# Editing an antibody Fv against 5-carboxymethyl-2-hydroxymuconate Delta-isomerase

The target is 5-carboxymethyl-2-hydroxymuconate Delta-isomerase from Motilimonas: MPHLVLDFSEDLASTHDIPALLNAIHNTARDTGLFTPSAIKSRAKPYPFYRIGDMNESAKFLHLTVFLLKGRTDKEKYQFSQLMCRTLSELIDIPGSISVDVRDLDEEVYSKRLP

The starting Fv, its chains numbered sequentially and prefixed H: and L: (target residues have no prefix): VH: QVQLQESGPGLVKPSETLSLTCTVSGGSISNSFYYWGWIRQPPGKGLEWIGSIYYSGITDYNPSLKSRVTISVDTSKNQFSLKMNSMTAADTAVYYCARENRYVQIIPGGLSDDDLFYWGQGTLVTVSS VL: QSALTQPPSVSGAPGQRVAISCTGSSANIGSLLDVHWYQQLPRTAPKLLIYGDDKRPSGVPDRFSGSQSGTSASLVITGLQPEDEADYFCQSEEDGKFITVFGTGTKVTVL

In silico complex, binder last:
Amino acid sequence: MPHLVLDFSEDLASTHDIPALLNAIHNTARDTGLFTPSAIKSRAKPYPFYRIGDMNESAKFLHLTVFLLKGRTDKEKYQFSQLMCRTLSELIDIPGSISVDVRDLDEEVYSKRLP
Amino acid sequence: QVQLQESGPGLVKPSETLSLTCTVSGGSISNSFYYWGWIRQPPGKGLEWIGSIYYSGITDYNPSLKSRVTISVDTSKNQFSLKMNSMTAADTAVYYCARENRYVQIIPGGLSDDDLFYWGQGTLVTVSS
Amino acid sequence: QSALTQPPSVSGAPGQRVAISCTGSSANIGSLLDVHWYQQLPRTAPKLLIYGDDKRPSGVPDRFSGSQSGTSASLVITGLQPEDEADYFCQSEEDGKFITVFGTGTKVTVL
């Protein structure tokens, strides 16, 4: 645990290497040492239909949602989101929105198959 | 052990451009956790942050200095540099390069003695005709 | 954005307690960003003394402690010793802008 879920404007895949971007955020999370490396799970999901405020059709978005077990401080979560946001911004320059959200999961109701 | 060393001229004429280089040894400048910064201190006065650069080249600048400052990084030489245009006597100061830790809450085990080298030794730059 | 405000000087006799305030705003100290403290001995570079509001690097004595509340931070030195005579600076960031802000600095004098 954590889960790294990247939502993105589908048409970015034609001009950018989304697997490389996903690997960069995964490796950044691994390199923090906050998580057991084998426990980090990352995925990307394209959105063919989206709108960015009142911007025109050229606007794109990237949104990373980080799901992790609760118990970390707000400062820890904020600094992690800043690091991940800087990592995304460094690899991709888009008109529109780049954002990161960190969400707590309740360990009492979280289940995982152990291999 | 990481070390930072400033190099460049100690004397700059008014209106000319200051150019300083910081050489990083004992560790890599290419690191996602660190920013590489310049700070100055006029004699007998406080610290003023000039700006910082991420190894990718993304920069952040003190708004009061932004119009005349450029910070750059050369990862192949493990160096980062400061250029400051239009120097005046008010710019006379000790100039420090530094490794900035902006993500200290997520460093496992906290900072160690090896992390105590946030700052170079500093280099005095005098602006005089 | 303005520097973080510190008293220009504080003093104490050996063995006493001194406290140094660092006053900012909701845009820096009052945010989710950290406060750091540096000790600067005469003619030397600053040295990290406290990081992440209240954490000590290895090698820093436990008579140095930091705290943060609201829009202010504090550095406390207990058991004041002659070698503690130095300049002390706080540091924060402006939230959302990645701009580093230093305090105005405090000279500690040991009487």
């Amino acid at each position: 645990m954590p889960h790294l879920v990247l939502d993105f404007s589908e048409d970015l895949a034609s001009t950018h290497d989304i697997p490389a971007l996903l690997n960069a955020i995964h490796n950044t999370a691994r390199d923090t040492g906050l998580f057991t490396p084998s426990a980090i799970k990352s995925r990307a999901k394209p959105y063919p239909f989206y709108r960015i405020g009142d911007m025109n059709e050229s606007a794109k978005f990237l949104h990373l949602t980080v799901f992790l077990l609760k118990g970390r401080t707000d400062k820890e979560k904020y600094q992690f989101s800043q690091l991940m946001c800087r990592t995304l911004s460094e690899l991709i320059d888009i008109p529109g929105s780049i954002s990161v959200d960190v969400r707590d999961l309740d360990e009492e109701v979280y289940s995982k198959r152990l291999p | 052990q990481v070390q930072l060393q400033e190099s460049g001229p100690g004397l700059v004429k008014p209106s000319e451009t200051l150019s300083l280089t910081c050489t990083v040894s004992g560790g890599s400048i290419s690191n996602s956790f660190y920013y590489w910064g310049w700070i100055r201190q006029p004699p007998g006065k406080g610290l003023e942050w000039i700006g910082s650069i991420y190894y990718s080249g993304i920069t952040d600048y003190n708004p009061s200095l932004k119009s005349r400052v450029t910070i750059s990084v050369d990862t192949s030489k493990n160096q980062f540099s400061l250029k400051m245009n239009s120097m005046t006597a008010a710019d006379t100061a000790v100039y420090y390069c530094a490794r900035e830790n902006r993500y200290v809450q997520i460093i496992p085990g906290g900072l160690s003695d090896d992390d105590l080298f946030y700052w170079g030794q500093g280099t005095l730059v005098t602006v005089s005709s | 954005q303005s520097a973080l405000t510190q008293p220009p000087s504080v003093s104490g006799a050996p063995g006493q307690r001194v406290a140094i305030s660092c006053t900012g705003s909701s845009a820096n100290i009052g945010s989710l960003l950290d406060v750091h403290w540096y000790q600067q001995l005469p003619r030397t570079a600053p040295k990290l003394l406290i990081y992440g509001d209240d954490k000590r690097p290895s090698g820093v004595p436990d008579r140095f402690s930091g705290s943060q509340s609201g829009t202010s931070a504090s550095l406390v030195i207990t058991g004041l010793q002659p070698e503690d005579e130095a300049d002390y600076f706080c540091q924060s960031e402006e939230d959302g802008k990645f701009i580093t802000v230093f305090g105005t600095g405090t000279k500690v004098t040991v009487l």

All structures and binding effects here are computed, and none has been tested by experiment.

## Trial 1: L:L32->S

With L:L32->S installed, the Fv is predicted to be an equivalent binder. The CDR-L1 leucine rests against target D74, K75 and Y78, whereas serine only grazes K75. That packing appears dispensable, and the starting design remains the incumbent.

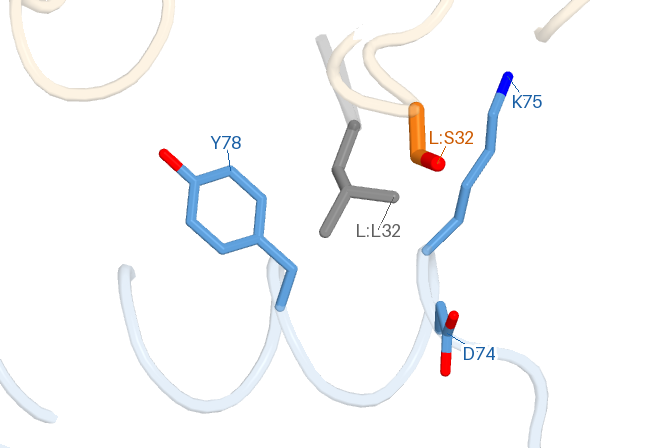
L:L32->S beside D74, K75 and Y78, with the old side chain gray, the new one orange and target residues blue. In every panel, a dashed line is a polar contact in that particular model; the text counts only contacts that most of the models share.

## Trial 2: H:I106->T

If the incumbent is edited by H:I106->T, it is expected to bind less strongly. This CDR-H3 isoleucine nestles against L34, E76, Q79 and F80. The variant cannot be placed reliably, but a smaller, polar threonine plausibly suits the nonpolar L34 and F80 poorly. Isoleucine stays.

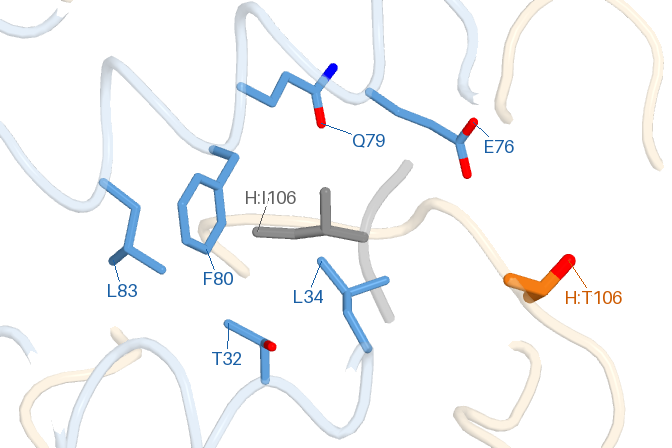
H:I106->T laid onto the earlier pose, with T32, L34, E76, Q79, F80 and L83.

## Trial 3: L:L33->Y

The L:L33->Y variant, set against the incumbent, is modeled as an equivalent binder. Either CDR-L1 residue lies against Y78 and hydrogen-bonds to K75 through its backbone. The ring finds no new partner and is not adopted.

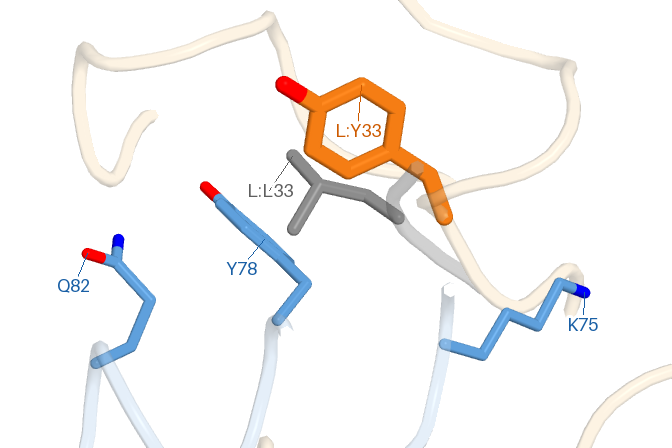
L:L33->Y with K75, Y78 and Q82.

## Trial 4: H:I58->W/H:Y103->L

With H:I58->W/H:Y103->L installed, predicted binding is about the same. Tryptophan in CDR-H2 adds S89 to isoleucine's contacts with R86 and E90, while leucine in CDR-H3 keeps Q79 and L83 but loses Q82. Gain and loss may cancel, or both may be small. The incumbent stands.

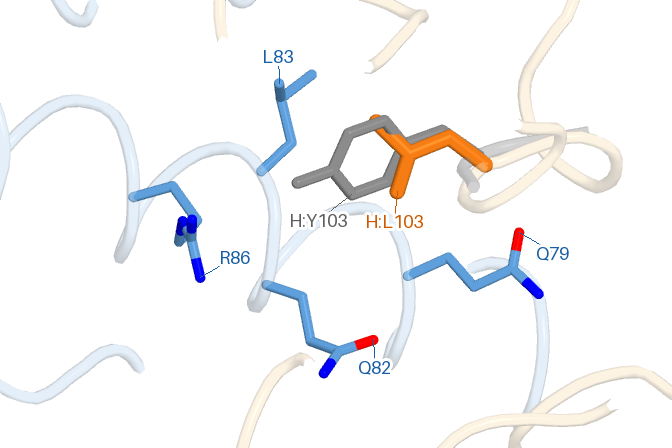
H:Y103->L with Q79, Q82, L83 and R86.

## Trial 5: H:F33->S/H:I58->V

Edited by H:F33->S/H:I58->V, the Fv is expected to bind about as strongly. Serine gives up the CDR-H1 ring's packing against D31 and T32, and valine keeps E90 but not R86. The pose shifts: H:Y35 replaces H:S56 in hydrogen-bonding to E90, H:Y103 leaves Q79, and H:R102 moves from the like-charged R86 to bond with T87. This rearrangement may offset the lost packing. Neither edit is kept.

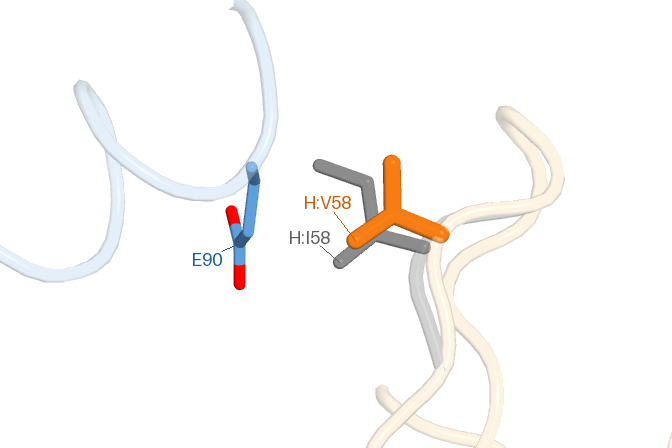
H:I58->V beside E90, with the old binder laid onto the new pose.

## Trial 6: H:Y35->P/L:D34->S

The H:Y35->P/L:D34->S variant is predicted to match the incumbent. Proline in CDR-H1 loses tyrosine's hydrogen bond and packing with R86. Serine in CDR-L1 still bonds to Q79 but forfeits the K75 salt bridge. H:V104 loses its backbone bond to Q79, while new hydrogen bonds, from L:Q68 to K75 and the L:L32 backbone to Q79, may compensate. Both edits are set aside.

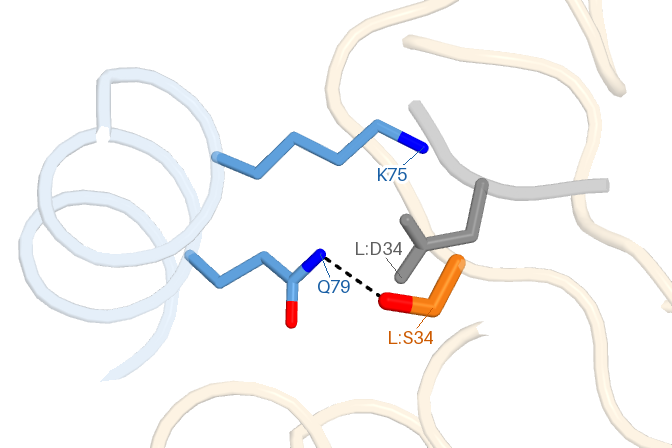
L:D34->S with K75 and Q79.

## Trial 7: H:I58->L/H:Q105->E

With H:I58->L/H:Q105->E installed, the Fv is predicted to be a superior binder. Leucine retains R86 but lets go of E90. Glutamate in CDR-H3 repeats glutamine's packing against K75, E76 and Q79 and its backbone bond to Q79, while L:L33 loses its bond to K75. These contacts do not explain the gain, although negative charge near K75 may help. Both edits enter the new incumbent.

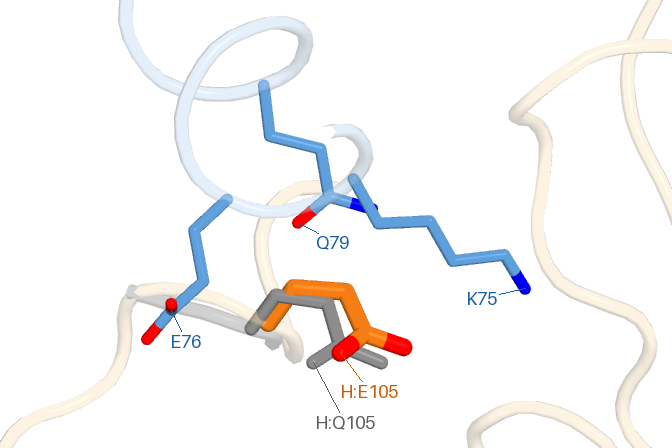
H:Q105->E with K75, E76 and Q79.

## Trial 8: H:Y54->F/H:T59->S

If H:Y54->F/H:T59->S is introduced, the Fv is expected to bind about as strongly. Within CDR-H2, phenylalanine meets E90 as tyrosine does, and neither residue at position 59 makes a lasting contact. The tyrosine hydroxyl seems unimportant, and the incumbent is unchanged.

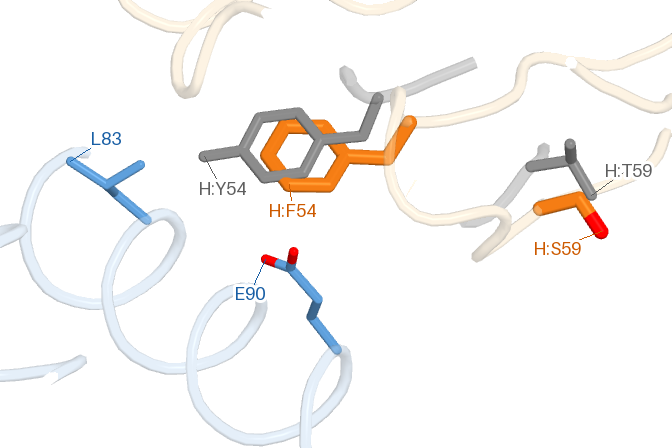
H:Y54->F/H:T59->S with L83 and E90.

## Trial 9: H:G109->L/L:D34->S

The H:G109->L/L:D34->S variant is computed to be the incumbent's equal. Neither glycine nor leucine at this CDR-H3 position engages the target steadily. Serine loses aspartate's K75 salt bridge and Q79 hydrogen bond, but L:L33 regains its backbone bond to K75, perhaps cushioning the loss. Neither edit carries forward.

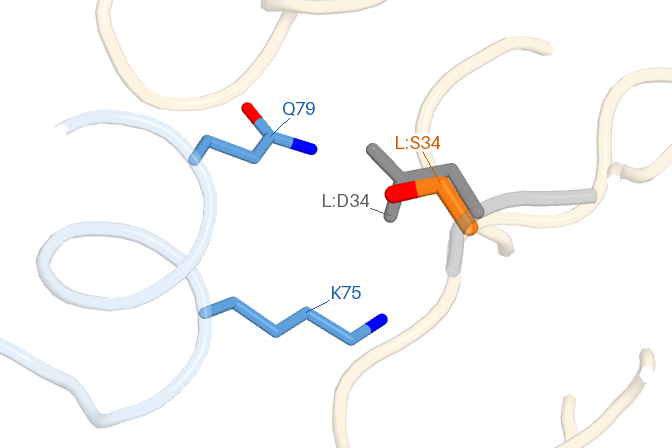
L:D34->S with K75 and Q79.

## Trial 10: H:E105->F/L:L32->M

With H:E105->F/L:L32->M installed, the Fv is predicted to be an inferior binder. Phenylalanine keeps the backbone bond to Q79 but loses E76 and removes a negative charge beside K75. Methionine holds D74 but loses Y78. L:D34 also trades its Q79 hydrogen bond for packing against K75. Either edit could be responsible, and both are dropped.

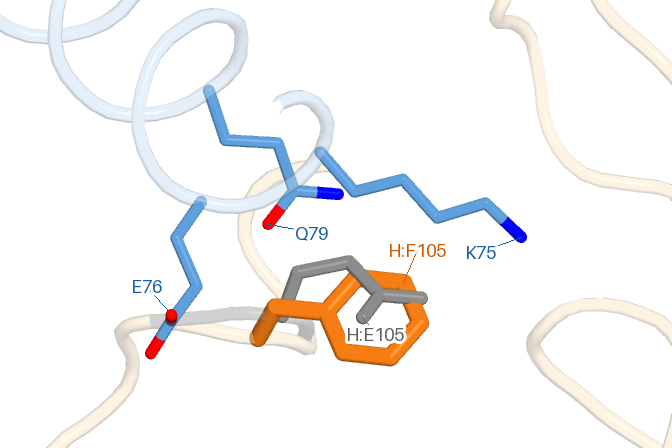
H:E105->F with K75, E76 and Q79.

## Trial 11: H:S32->K/L:D95->K

Edited by H:S32->K/L:D95->K, the Fv is expected to bind more strongly. The CDR-H1 serine merely brushes L83, whereas the longer lysine packs and hydrogen-bonds with T28 and forms a salt bridge with D31. In CDR-L3, lysine gives up aspartate's hydrogen bond to Y78. H:R102 also no longer sits close to R86. The new salt bridge is a plausible cause, though neither edit is tested alone. This variant becomes the incumbent.

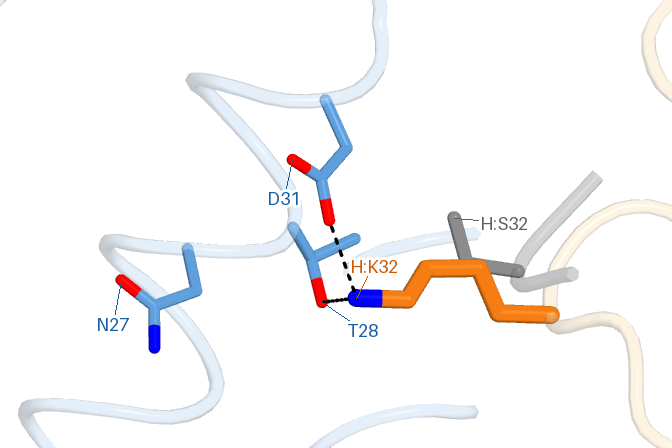
H:S32->K with N27, T28 and D31.

## Trial 12: L:L32->S

The L:L32->S variant, set against the current incumbent, is modeled as a stronger binder. Serine preserves leucine's contacts with D74 and Y78, while L:S31 gains a hydrogen bond to D74 and L:E93 bonds and packs with Y78. The same edit is neutral in trial 1, so the intervening changes may let neighbors exploit the smaller side chain. Serine is carried forward.

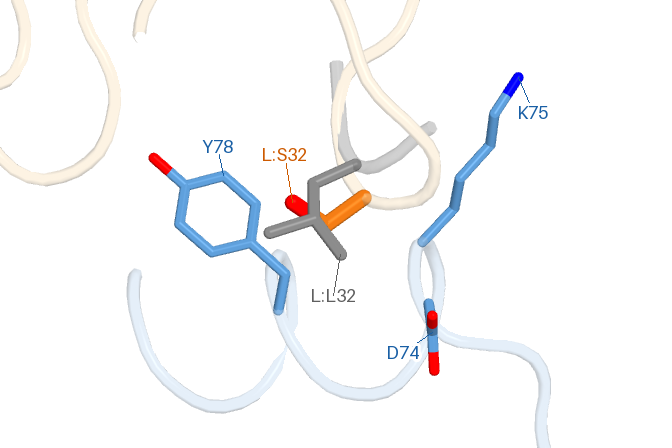
L:L32->S with D74, K75 and Y78.

## Trial 13: H:I107->L

With H:I107->L installed, the Fv is predicted to be an equivalent binder. Both isomers only skim target T32 from CDR-H3, so their branching probably matters little. The incumbent keeps isoleucine.

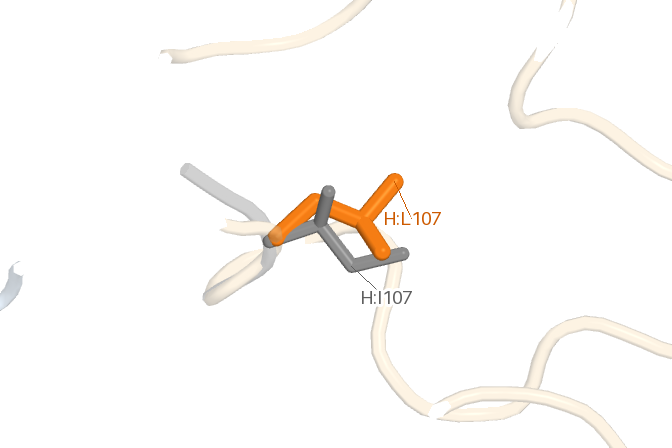
H:I107->L, with no target residue close enough to draw.

## Trial 14: H:Y103->F/L:S32->F

If the incumbent receives H:Y103->F/L:S32->F, it is expected to bind less strongly. H:F103 retains tyrosine's contacts with Q79, Q82 and L83. L:F32 adds K75 to its partners, but the L:S31 bond to D74 and the L:E93 contacts with Y78 disappear. Bulk in CDR-L1 may displace them, although the missing tyrosine hydroxyl could also matter. Neither edit is kept.

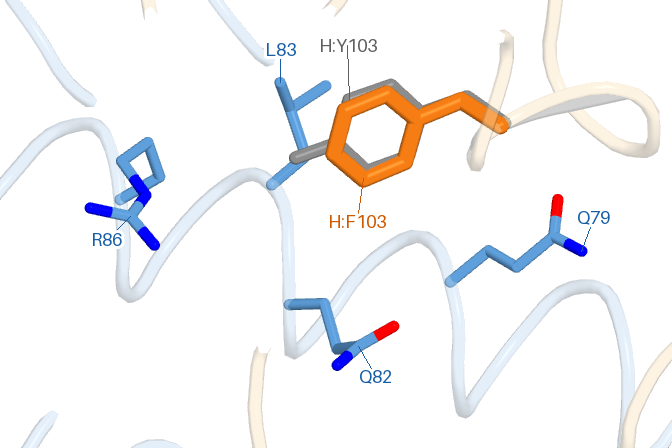
H:Y103->F with Q79, Q82, L83 and R86.

## Trial 15: H:V104->S/H:I106->Y

The H:V104->S/H:I106->Y variant is predicted to be a weaker binder than the incumbent. Serine supplements valine's backbone bond to Q79 with a side-chain bond, and the L:G52 backbone bonds to K75. Tyrosine keeps L34, Q79 and F80 but loses E76 and L83. Together with trial 2, this suggests that isoleucine's fit outweighs the added hydrogen bonds, though serine may share the blame. The incumbent stands.

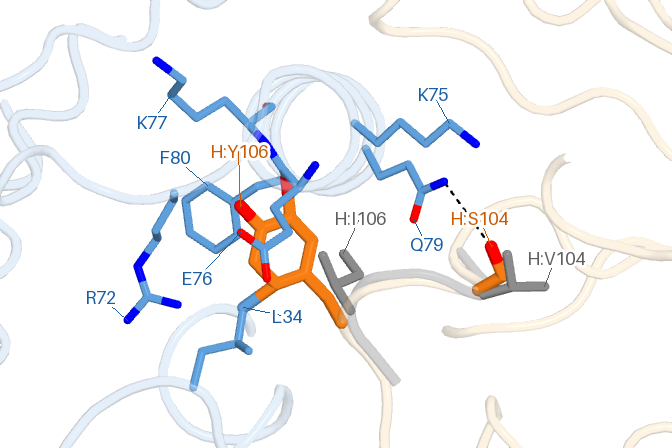
H:V104->S/H:I106->Y with L34, R72, K75, E76, K77, Q79 and F80.

## Trial 16: H:N101->S/H:I107->L

With H:N101->S/H:I107->L installed, predicted binding is about unchanged. Neither asparagine nor serine holds a target contact, and leucine, like isoleucine, only brushes T32. Both CDR-H3 positions appear peripheral, and the edits are not adopted.

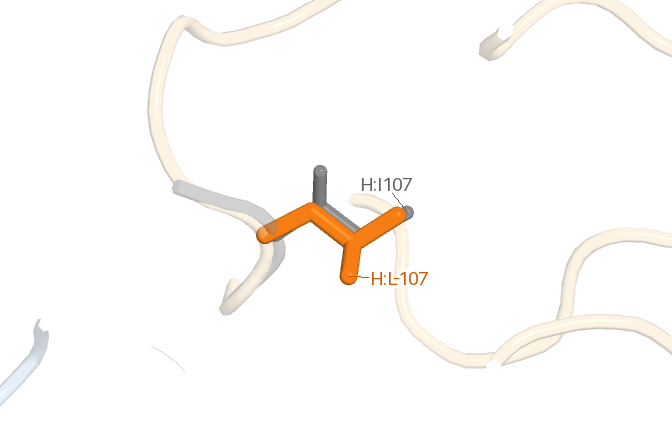
H:I107->L, with no target residue near enough to show.

## The final design

The best design comes from trial 12 and carries H:S32->K/H:I58->L/H:Q105->E/L:L32->S/L:D95->K. It is predicted to bind far better than the start, with moderate confidence in the modeled interface.

Its sequence: VH: QVQLQESGPGLVKPSETLSLTCTVSGGSISNKFYYWGWIRQPPGKGLEWIGSIYYSGLTDYNPSLKSRVTISVDTSKNQFSLKMNSMTAADTAVYYCARENRYVEIIPGGLSDDDLFYWGQGTLVTVSS VL: QSALTQPPSVSGAPGQRVAISCTGSSANIGSSLDVHWYQQLPRTAPKLLIYGDDKRPSGVPDRFSGSQSGTSASLVITGLQPEDEADYFCQSEEKGKFITVFGTGTKVTVL

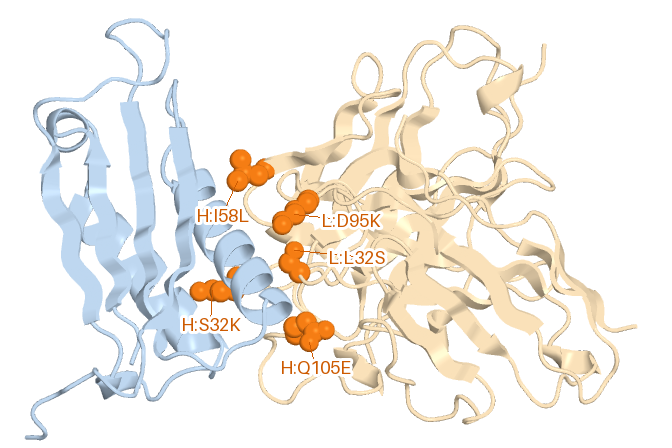
The final complex, with the target pale blue, the binder pale orange and side chains that differ from the start as orange spheres.

## What this target wants

The predictions favor CDR-H3 lying along the target helix from K75 to L83, with backbone bonds from H:V104 and H:E105 to Q79. The aliphatic H:I106 suits the patch of L34, F80 and L83. Farther along, H:Y35 and H:D60 engage R86, and H:58 tolerates several hydrophobic side chains.

Lysine at H:32, reaching D31, and glutamate at H:105, beside K75, also appear favored, though their gains are shared with L:K95 and H:L58 respectively. With these present, a small serine is preferred at L:32, alongside neighboring hydrogen bonds to D74 and Y78.

The predictions argue against threonine at H:106 and, from paired edits only, against tyrosine there, phenylalanine at H:105, and methionine or phenylalanine at L:32. The substitutions tried at the peripheral H:59, H:101, H:107 and H:109 bring no predicted benefit.